Client: The target is a DUF234 domain-containing protein from Euryarchaeota, possibly a single domain of it. Its site mixes aromatic and aliphatic side chains with glutamates, so how does a 65-residue minibinder cover the greasy parts while satisfying the charges?

The target sequence: MQDNFFRFWFAFIYRNYGAIEIDPEMGTELILKDLNTYFGKTFENVAEEFLINLNKKGMLPFKFTEIGRWWDKGEEIDLIAFNKATGEALFCEVKWKDLRQRGTEQITEKLKEKAVRVKGKWKSHYCLVAKSIEGKKELGFPAFDLENMEQAFFK

The starting binder: MSSSSGSSLEIMFRLQARRAGVPELPPFRRFARALERGDPDALADLADEVADELERQERRRRRRR

Structure prediction before any mutation:
Amino acid sequence: MQDNFFRFWFAFIYRNYGAIEIDPEMGTELILKDLNTYFGKTFENVAEEFLINLNKKGMLPFKFTEIGRWWDKGEEIDLIAFNKATGEALFCEVKWKDLRQRGTEQITEKLKEKAVRVKGKWKSHYCLVAKSIEGKKELGFPAFDLENMEQAFFK
Amino acid sequence: MSSSSGSSLEIMFRLQARRAGVPELPPFRRFARALERGDPDALADLADEVADELERQERRRRRRR
């Protein structure tokens, strides 16, 4: 048994143990809230590894040579990947959410708006990563969900 | 009625375990499934199991001293 990892996950149960005893449904809701907050932070790391995996396999619109998070003057893009030799950039938003059609459209509009602010003259490519994505076939650019990641890492 | 191996929580749990370089263990699956189904009695049972195991491990540590 992996003690540190085991303790980490069960800490969400233990931290809410009193609530579980008083009202098991409320305790469940508190645990889910804590987990979703944690996954909201760590899902970006998972998405980065996934994009690196796709890059190695040539499954993106171009091969990037750099990838990282981007922050400038209160704006942030979850992941940006570059190839300075070709002048291409991939702008990616990562959300630990189930995206419905309207949500998919809103995140896409915001991503394209933010991408204009990134310095340099780039041929722009876009990407979404989320738990699930409605309307991804209509986007005109790649979008990936948890099932795509599961297949990429666990076949 | 998907043929996929699990829920969003179960898949993310597996992805996190992979990133950490640790094996997925049976209690992790019980935990993920209880949360996914909204089964608070199963969560309470898991909480008791974790508390008992942590207490047992602390007793072992103290006896070695």

Consultant: That takes matching shape and polarity position by position. All structures and outcomes here are computed, and none has experimental confirmation. Each mutant is compared with its parent, the best design so far.

Client: In the binder, leucine 35 to arginine with arginine 61 to lysine: good idea or bad?

Consultant: Bad idea; predicted binding drops. In the parent, binder Leu35 rests against the target's Ile31 and Leu32, where a charge would plausibly be unwelcome. The mutant cannot be placed reliably, so its contacts explain nothing.

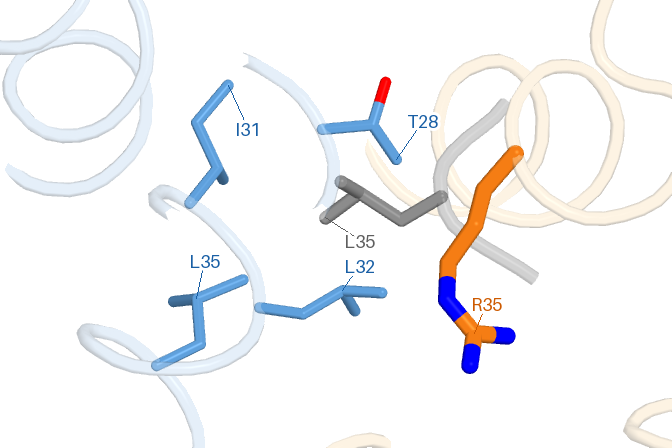
Leucine 35 to arginine, overlaid on the parent's pose near target Ile31 and Leu32, with the old side chain gray, the new orange and target residues blue. Dashes in these pictures mark polar contacts in a single prediction; some don't hold up in repeat predictions, and the text doesn't count them.

Client: Tighter or looser after glutamine 16 to glutamate and arginine 61 to alanine?

Consultant: Neither, as modelled. Binder Glu16 keeps the hydrogen bond to target Thr42 but leaves Trp9. Ala61 removes a positive charge near target Arg7, while binder Arg19 loses its salt bridge to target Glu49. These effects may cancel.

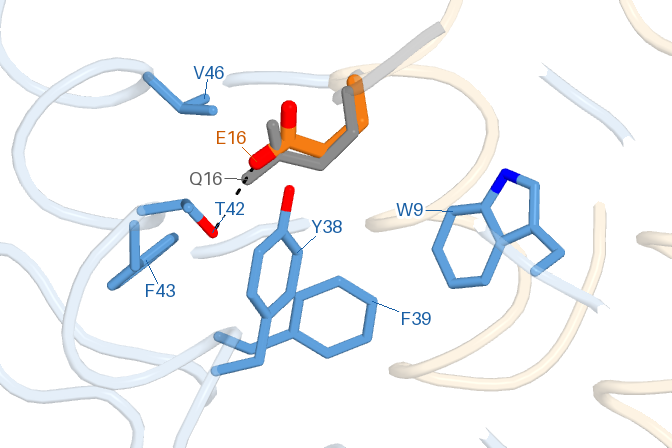
Glutamine 16 to glutamate, near target Trp9 and Thr42.

Client: Does binding get worse or better with phenylalanine 28 to leucine and glutamate 58 to tyrosine?

Consultant: Better, the prediction says, so this becomes the parent. In the binder's second helix, Leu28 keeps target Trp9 and gives up Phe5. In the third, Glu58 has no stable partner, whereas Tyr58 meets target Phe6 and Phe10. That aromatic contact could be the gain, though neither change is tested alone.

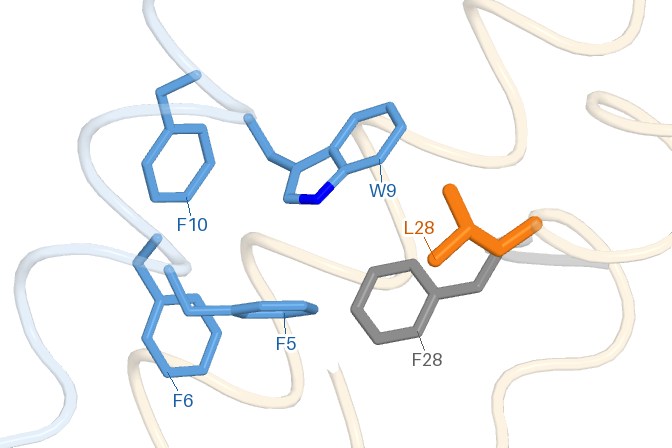
Phenylalanine 28 to leucine, near target Phe5 and Trp9.

Client: Is alanine 17 to methionine with phenylalanine 31 to tryptophan an upgrade?

Consultant: No, it's a predicted sideways move. Binder Met17 touches target Phe5, as alanine does. Binder Trp31 trades target Phe12 for Trp9, Ile13 and Ile31, but Tyr58 slips off target Phe10. The added bulk seems merely to redistribute contact.

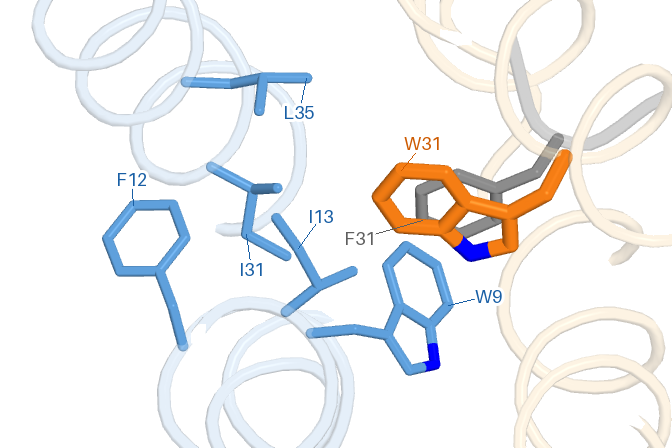
Phenylalanine 31 to tryptophan, among target Trp9, Phe12, Ile13 and Ile31.

Client: Do arginine 14 to lysine and leucine 28 to methionine favor binding or disfavor it?

Consultant: Neither, in the model. Binder Lys14 preserves the salt bridge to target Glu150 and the contact with Phe154, so either long cation seems to serve. Binder Met28 reaches target Phe5 as well as Trp9, with no net benefit.

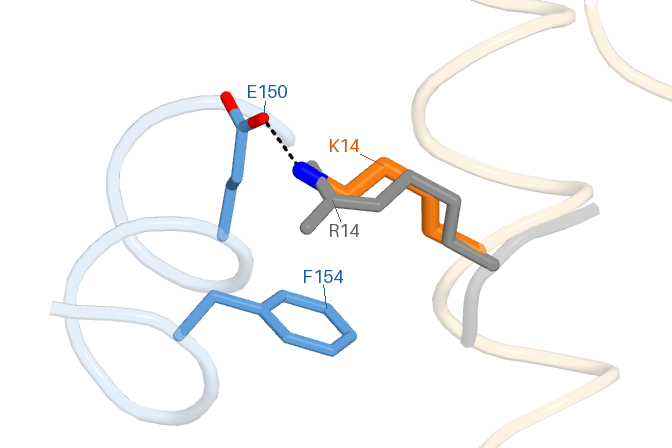
Arginine 14 to lysine, beside target Glu150 and Phe154.

Client: Valine 22 to isoleucine with glutamate 55 to lysine: good idea or bad?

Consultant: Neither; computed binding holds steady. Val22, in a binder loop, touches target Phe5 and Phe6, and isoleucine loses both, apparently at little cost. Binder residue 55 leans on target Phe10 with either charge, probably through its carbon stem.

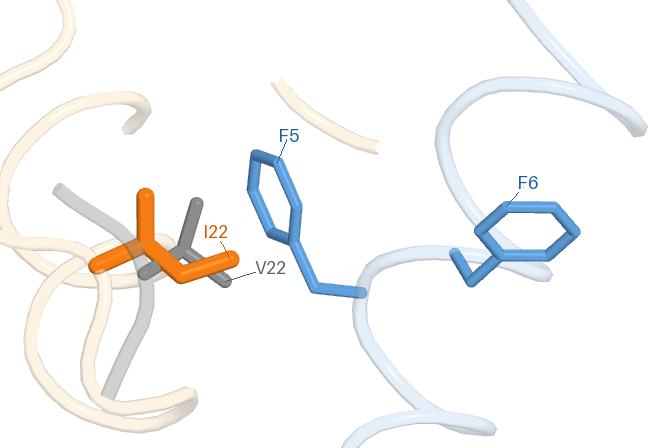
Valine 22 to isoleucine, near target Phe5 and Phe6.

Client: Tighter or looser after methionine 12 to glutamate and proline 40 to glutamate?

Consultant: Looser, by prediction. Binder Met12 nestles among target Phe39, Phe43, Val46 and Trp96, and binder Pro40 meets target Pro24. Burying a carboxylate in that hydrophobic pocket should be costly, but this is inference, since the mutant has no dependable pose.

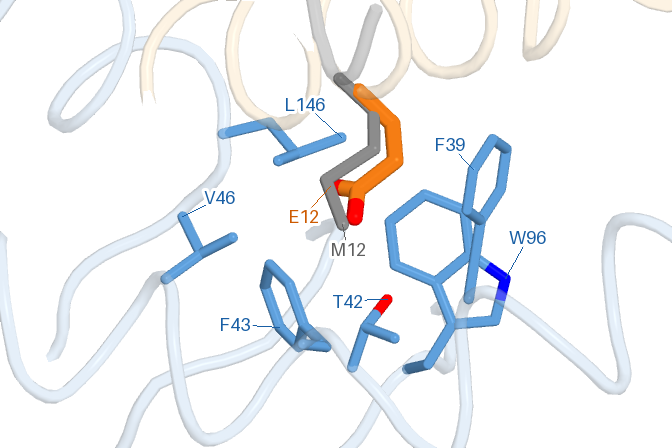
Methionine 12 to glutamate, among target Phe39, Phe43, Val46 and Trp96.

Client: Worse or better with leucine 43 to methionine and alanine 51 to leucine?

Consultant: Better, as computed, and both changes carry forward. On the binder's third helix, Ala51 only grazes target Phe10 and Ile13, while Leu51 sits against them and adds Tyr14 and Tyr17. Binder Met43 merely brushes target Thr28, which leucine contacts properly. Filling the space at 51 is the likelier explanation, though it is not isolated.

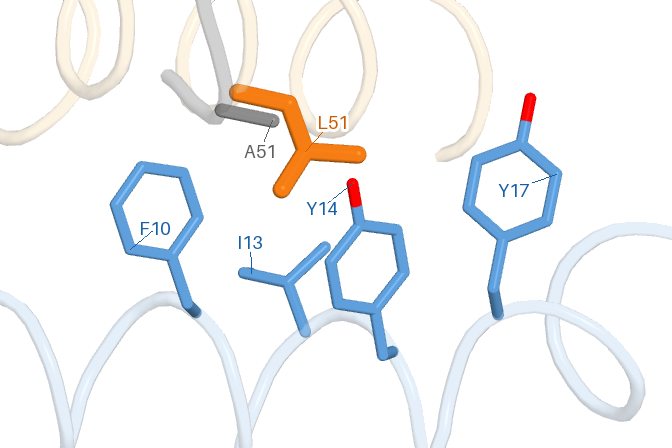
Alanine 51 to leucine, facing target Phe10, Ile13, Tyr14 and Tyr17.

Client: Is glutamine 16 to phenylalanine with alanine 17 to tyrosine an upgrade?

Consultant: No, it's a large predicted downgrade. In this parent, binder Gln16 hydrogen-bonds to target Trp9 and Tyr38. Phenylalanine touches both but cannot make those bonds, and binder Tyr17 finds only target Phe5, as alanine does. Lost polar pairing or crowding by adjacent rings could be responsible.

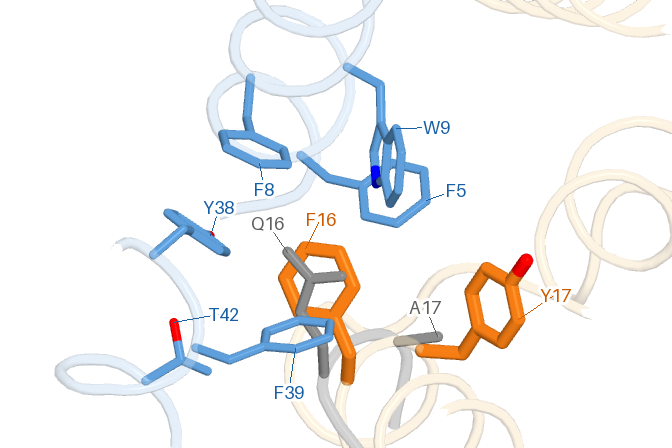
Glutamine 16 to phenylalanine and alanine 17 to tyrosine, near target Phe5, Trp9 and Tyr38.

Client: Do serine 8 to tyrosine and isoleucine 11 to valine favor binding or disfavor it?

Consultant: Neither, the prediction suggests. Binder Tyr8 lies against target Lys131 and Leu146, which serine only skims, and binder Val11 retains isoleucine's contacts with target Leu146 and Glu150. This end of the first helix seems tolerant.

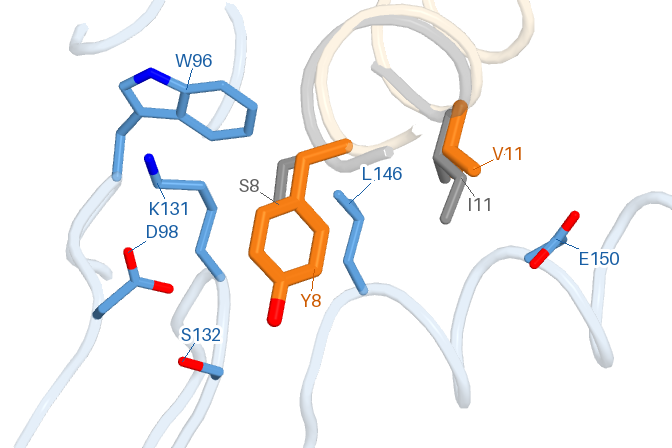
Serine 8 to tyrosine and isoleucine 11 to valine, near target Lys131, Leu146 and Glu150.

Client: Leucine 28 to tryptophan with aspartate 48 to isoleucine: good idea or bad?

Consultant: Bad idea; modelled binding drops sharply. Binder Trp28 contacts target Phe5 in place of Trp9, which phenylalanine, leucine and methionine all reach. Binder Ile48 still touches target Tyr17 but forfeits aspartate's hydrogen bond. The binder's loop also loses its hold on target Gln2, so the large ring may be displacing its neighbors.

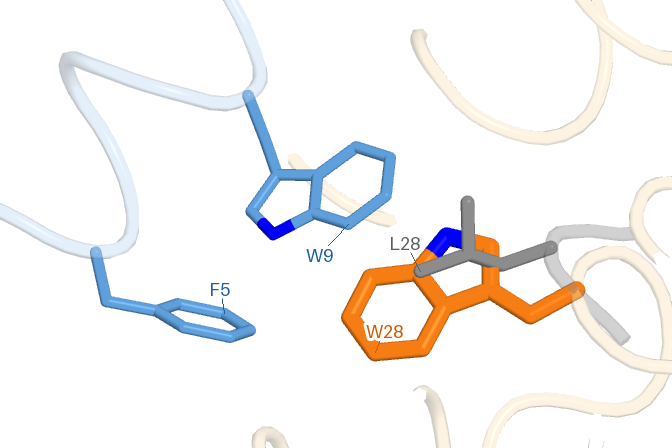
Leucine 28 to tryptophan, beside target Phe5 and Trp9.

Client: Tighter or looser after leucine 54 to methionine and arginine 61 to lysine?

Consultant: Much looser, in the prediction. Binder Leu54 fits against target Phe6, Trp9 and Phe10, and methionine lets go of Phe6. Binder Lys61 also leaves that ring, though it hydrogen-bonds to target Gln2. Uncovering Phe6 may be the cost, and either change could contribute.

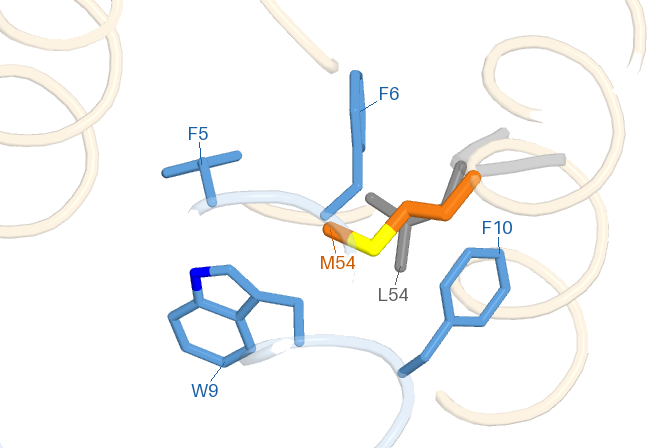
Leucine 54 to methionine, among target Phe6, Trp9 and Phe10.

Client: Worse or better with leucine 9 to threonine and glutamate 24 to aspartate?

Consultant: Worse, the model indicates. Binder Thr9 still meets target Phe39, but offers that ring less nonpolar surface. Binder Asp24 loses a faint touch on target Phe154, and Gln16 shifts from target Trp9 to Thr42. These modest differences don't clearly explain the drop.

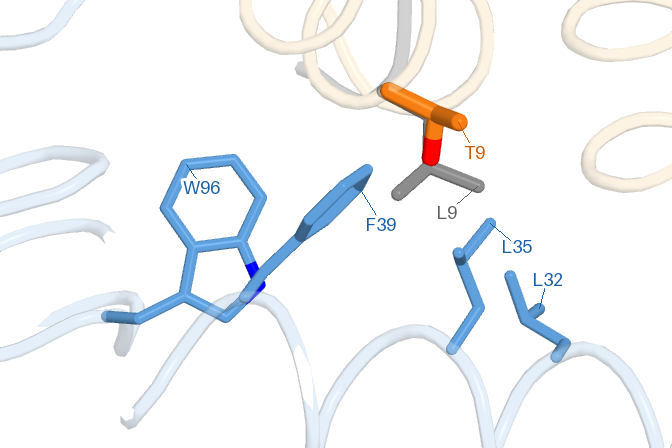
Leucine 9 to threonine, near target Leu35 and Phe39.

Client: Is methionine 12 to threonine with leucine 54 to alanine an upgrade?

Consultant: No, it's a steep downgrade as computed. Binder Thr12 keeps target Phe39 and Trp96 but loses Thr42 and Phe43. Binder Ala54 keeps only target Trp9. Both shorter side chains probably leave hydrophobic space unfilled, and their shares cannot be separated.

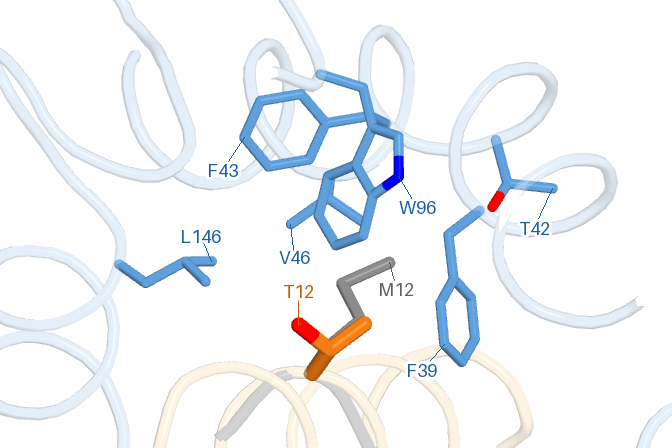
Methionine 12 to threonine, among target Phe39, Thr42, Phe43 and Trp96.

Client: Do arginine 14 to proline and leucine 54 to histidine favor binding or disfavor it?

Consultant: They are predicted to disfavor it. Binder Pro14 keeps target Phe154 but loses the Glu150 salt bridge, and proline tends to disrupt helices. Binder His54 abandons target Phe6, Trp9 and Phe10 for Phe5 and a hydrogen bond to Asp3, seemingly a poor exchange.

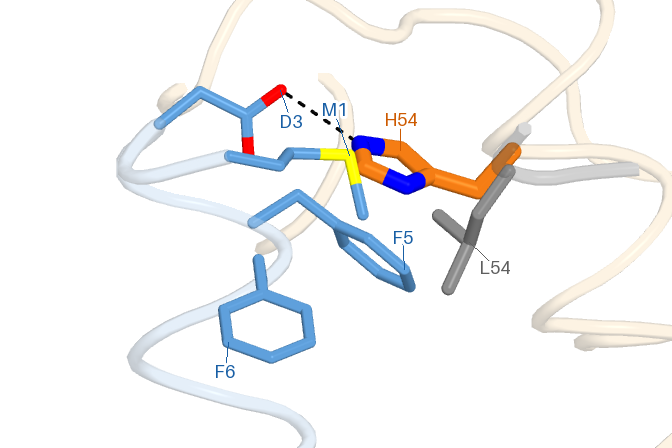
Leucine 54 to histidine, with the parent overlaid on the mutant's pose, near target Asp3, Phe5 and Phe6.

Client: Glycine 6 to leucine with alanine 47 to methionine: good idea or bad?

Consultant: Good idea; predicted affinity rises, and both changes stay. Binder Ala47 touches only target Tyr17, while the long, flexible Met47 also reaches Ile13, Asn16, Ile20 and Ile31. Nearby, binder Met43 settles against target Ile20 and Thr28. Binder Leu6 just brushes target Glu150, so I infer that 47 contributes more.

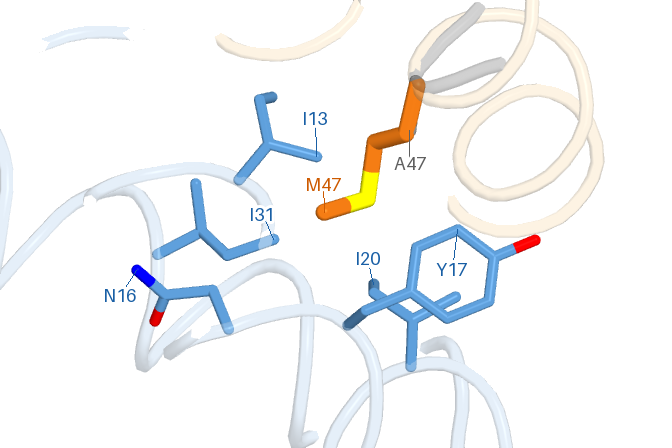
Alanine 47 to methionine, among target Ile13, Asn16, Tyr17, Ile20 and Ile31.

Client: Which design is best overall, and what does this target want?

Consultant: That last mutant, which is predicted to bind far better than the start and has a confidently modelled interface. It carries the new binder residues Leu6, Leu28, Met43, Met47, Leu51 and Tyr58.

Its sequence: MSSSSLSSLEIMFRLQARRAGVPELPPLRRFARALERGDPDAMADLMDEVLDELERQYRRRRRRR

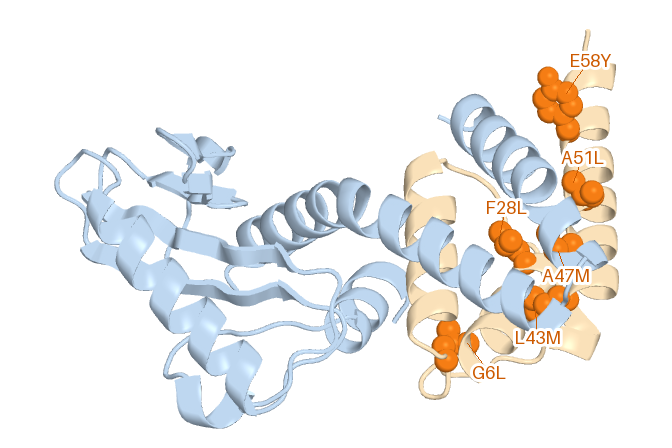
The final complex, with the target pale blue, the binder pale orange and side chains that differ from the start as orange spheres.

Consultant: The predictions favor well-fitted hydrophobic side chains along the binder's third helix: methionine at 47 and leucine at 51 around target Ile13 and its neighboring tyrosines, leucine at 54 against target Phe6, Trp9 and Phe10, and tyrosine at 58 beside Phe6. On the second helix, leucine or methionine at 28 suits target Trp9. On the first, they favor methionine at 12 in the pocket of target Phe39, Phe43 and Trp96, with leucine at 9 alongside.

The favored designs also keep polar partners: arginine or lysine at binder 14 for target Glu150, binder Arg18 and Arg19 for target Glu49, and binder Asp48 for target Tyr17.

Because the changes come in pairs, each warning is provisional. The predictions argue against charge at binder 12 or 35, shortening 9 or 12, replacing Leu54, proline at 14, tryptophan at 28, and aromatic rings at 16 and 17 together. Extra bulk seems to pay where it fills open hydrophobic space, as at 47 and 51.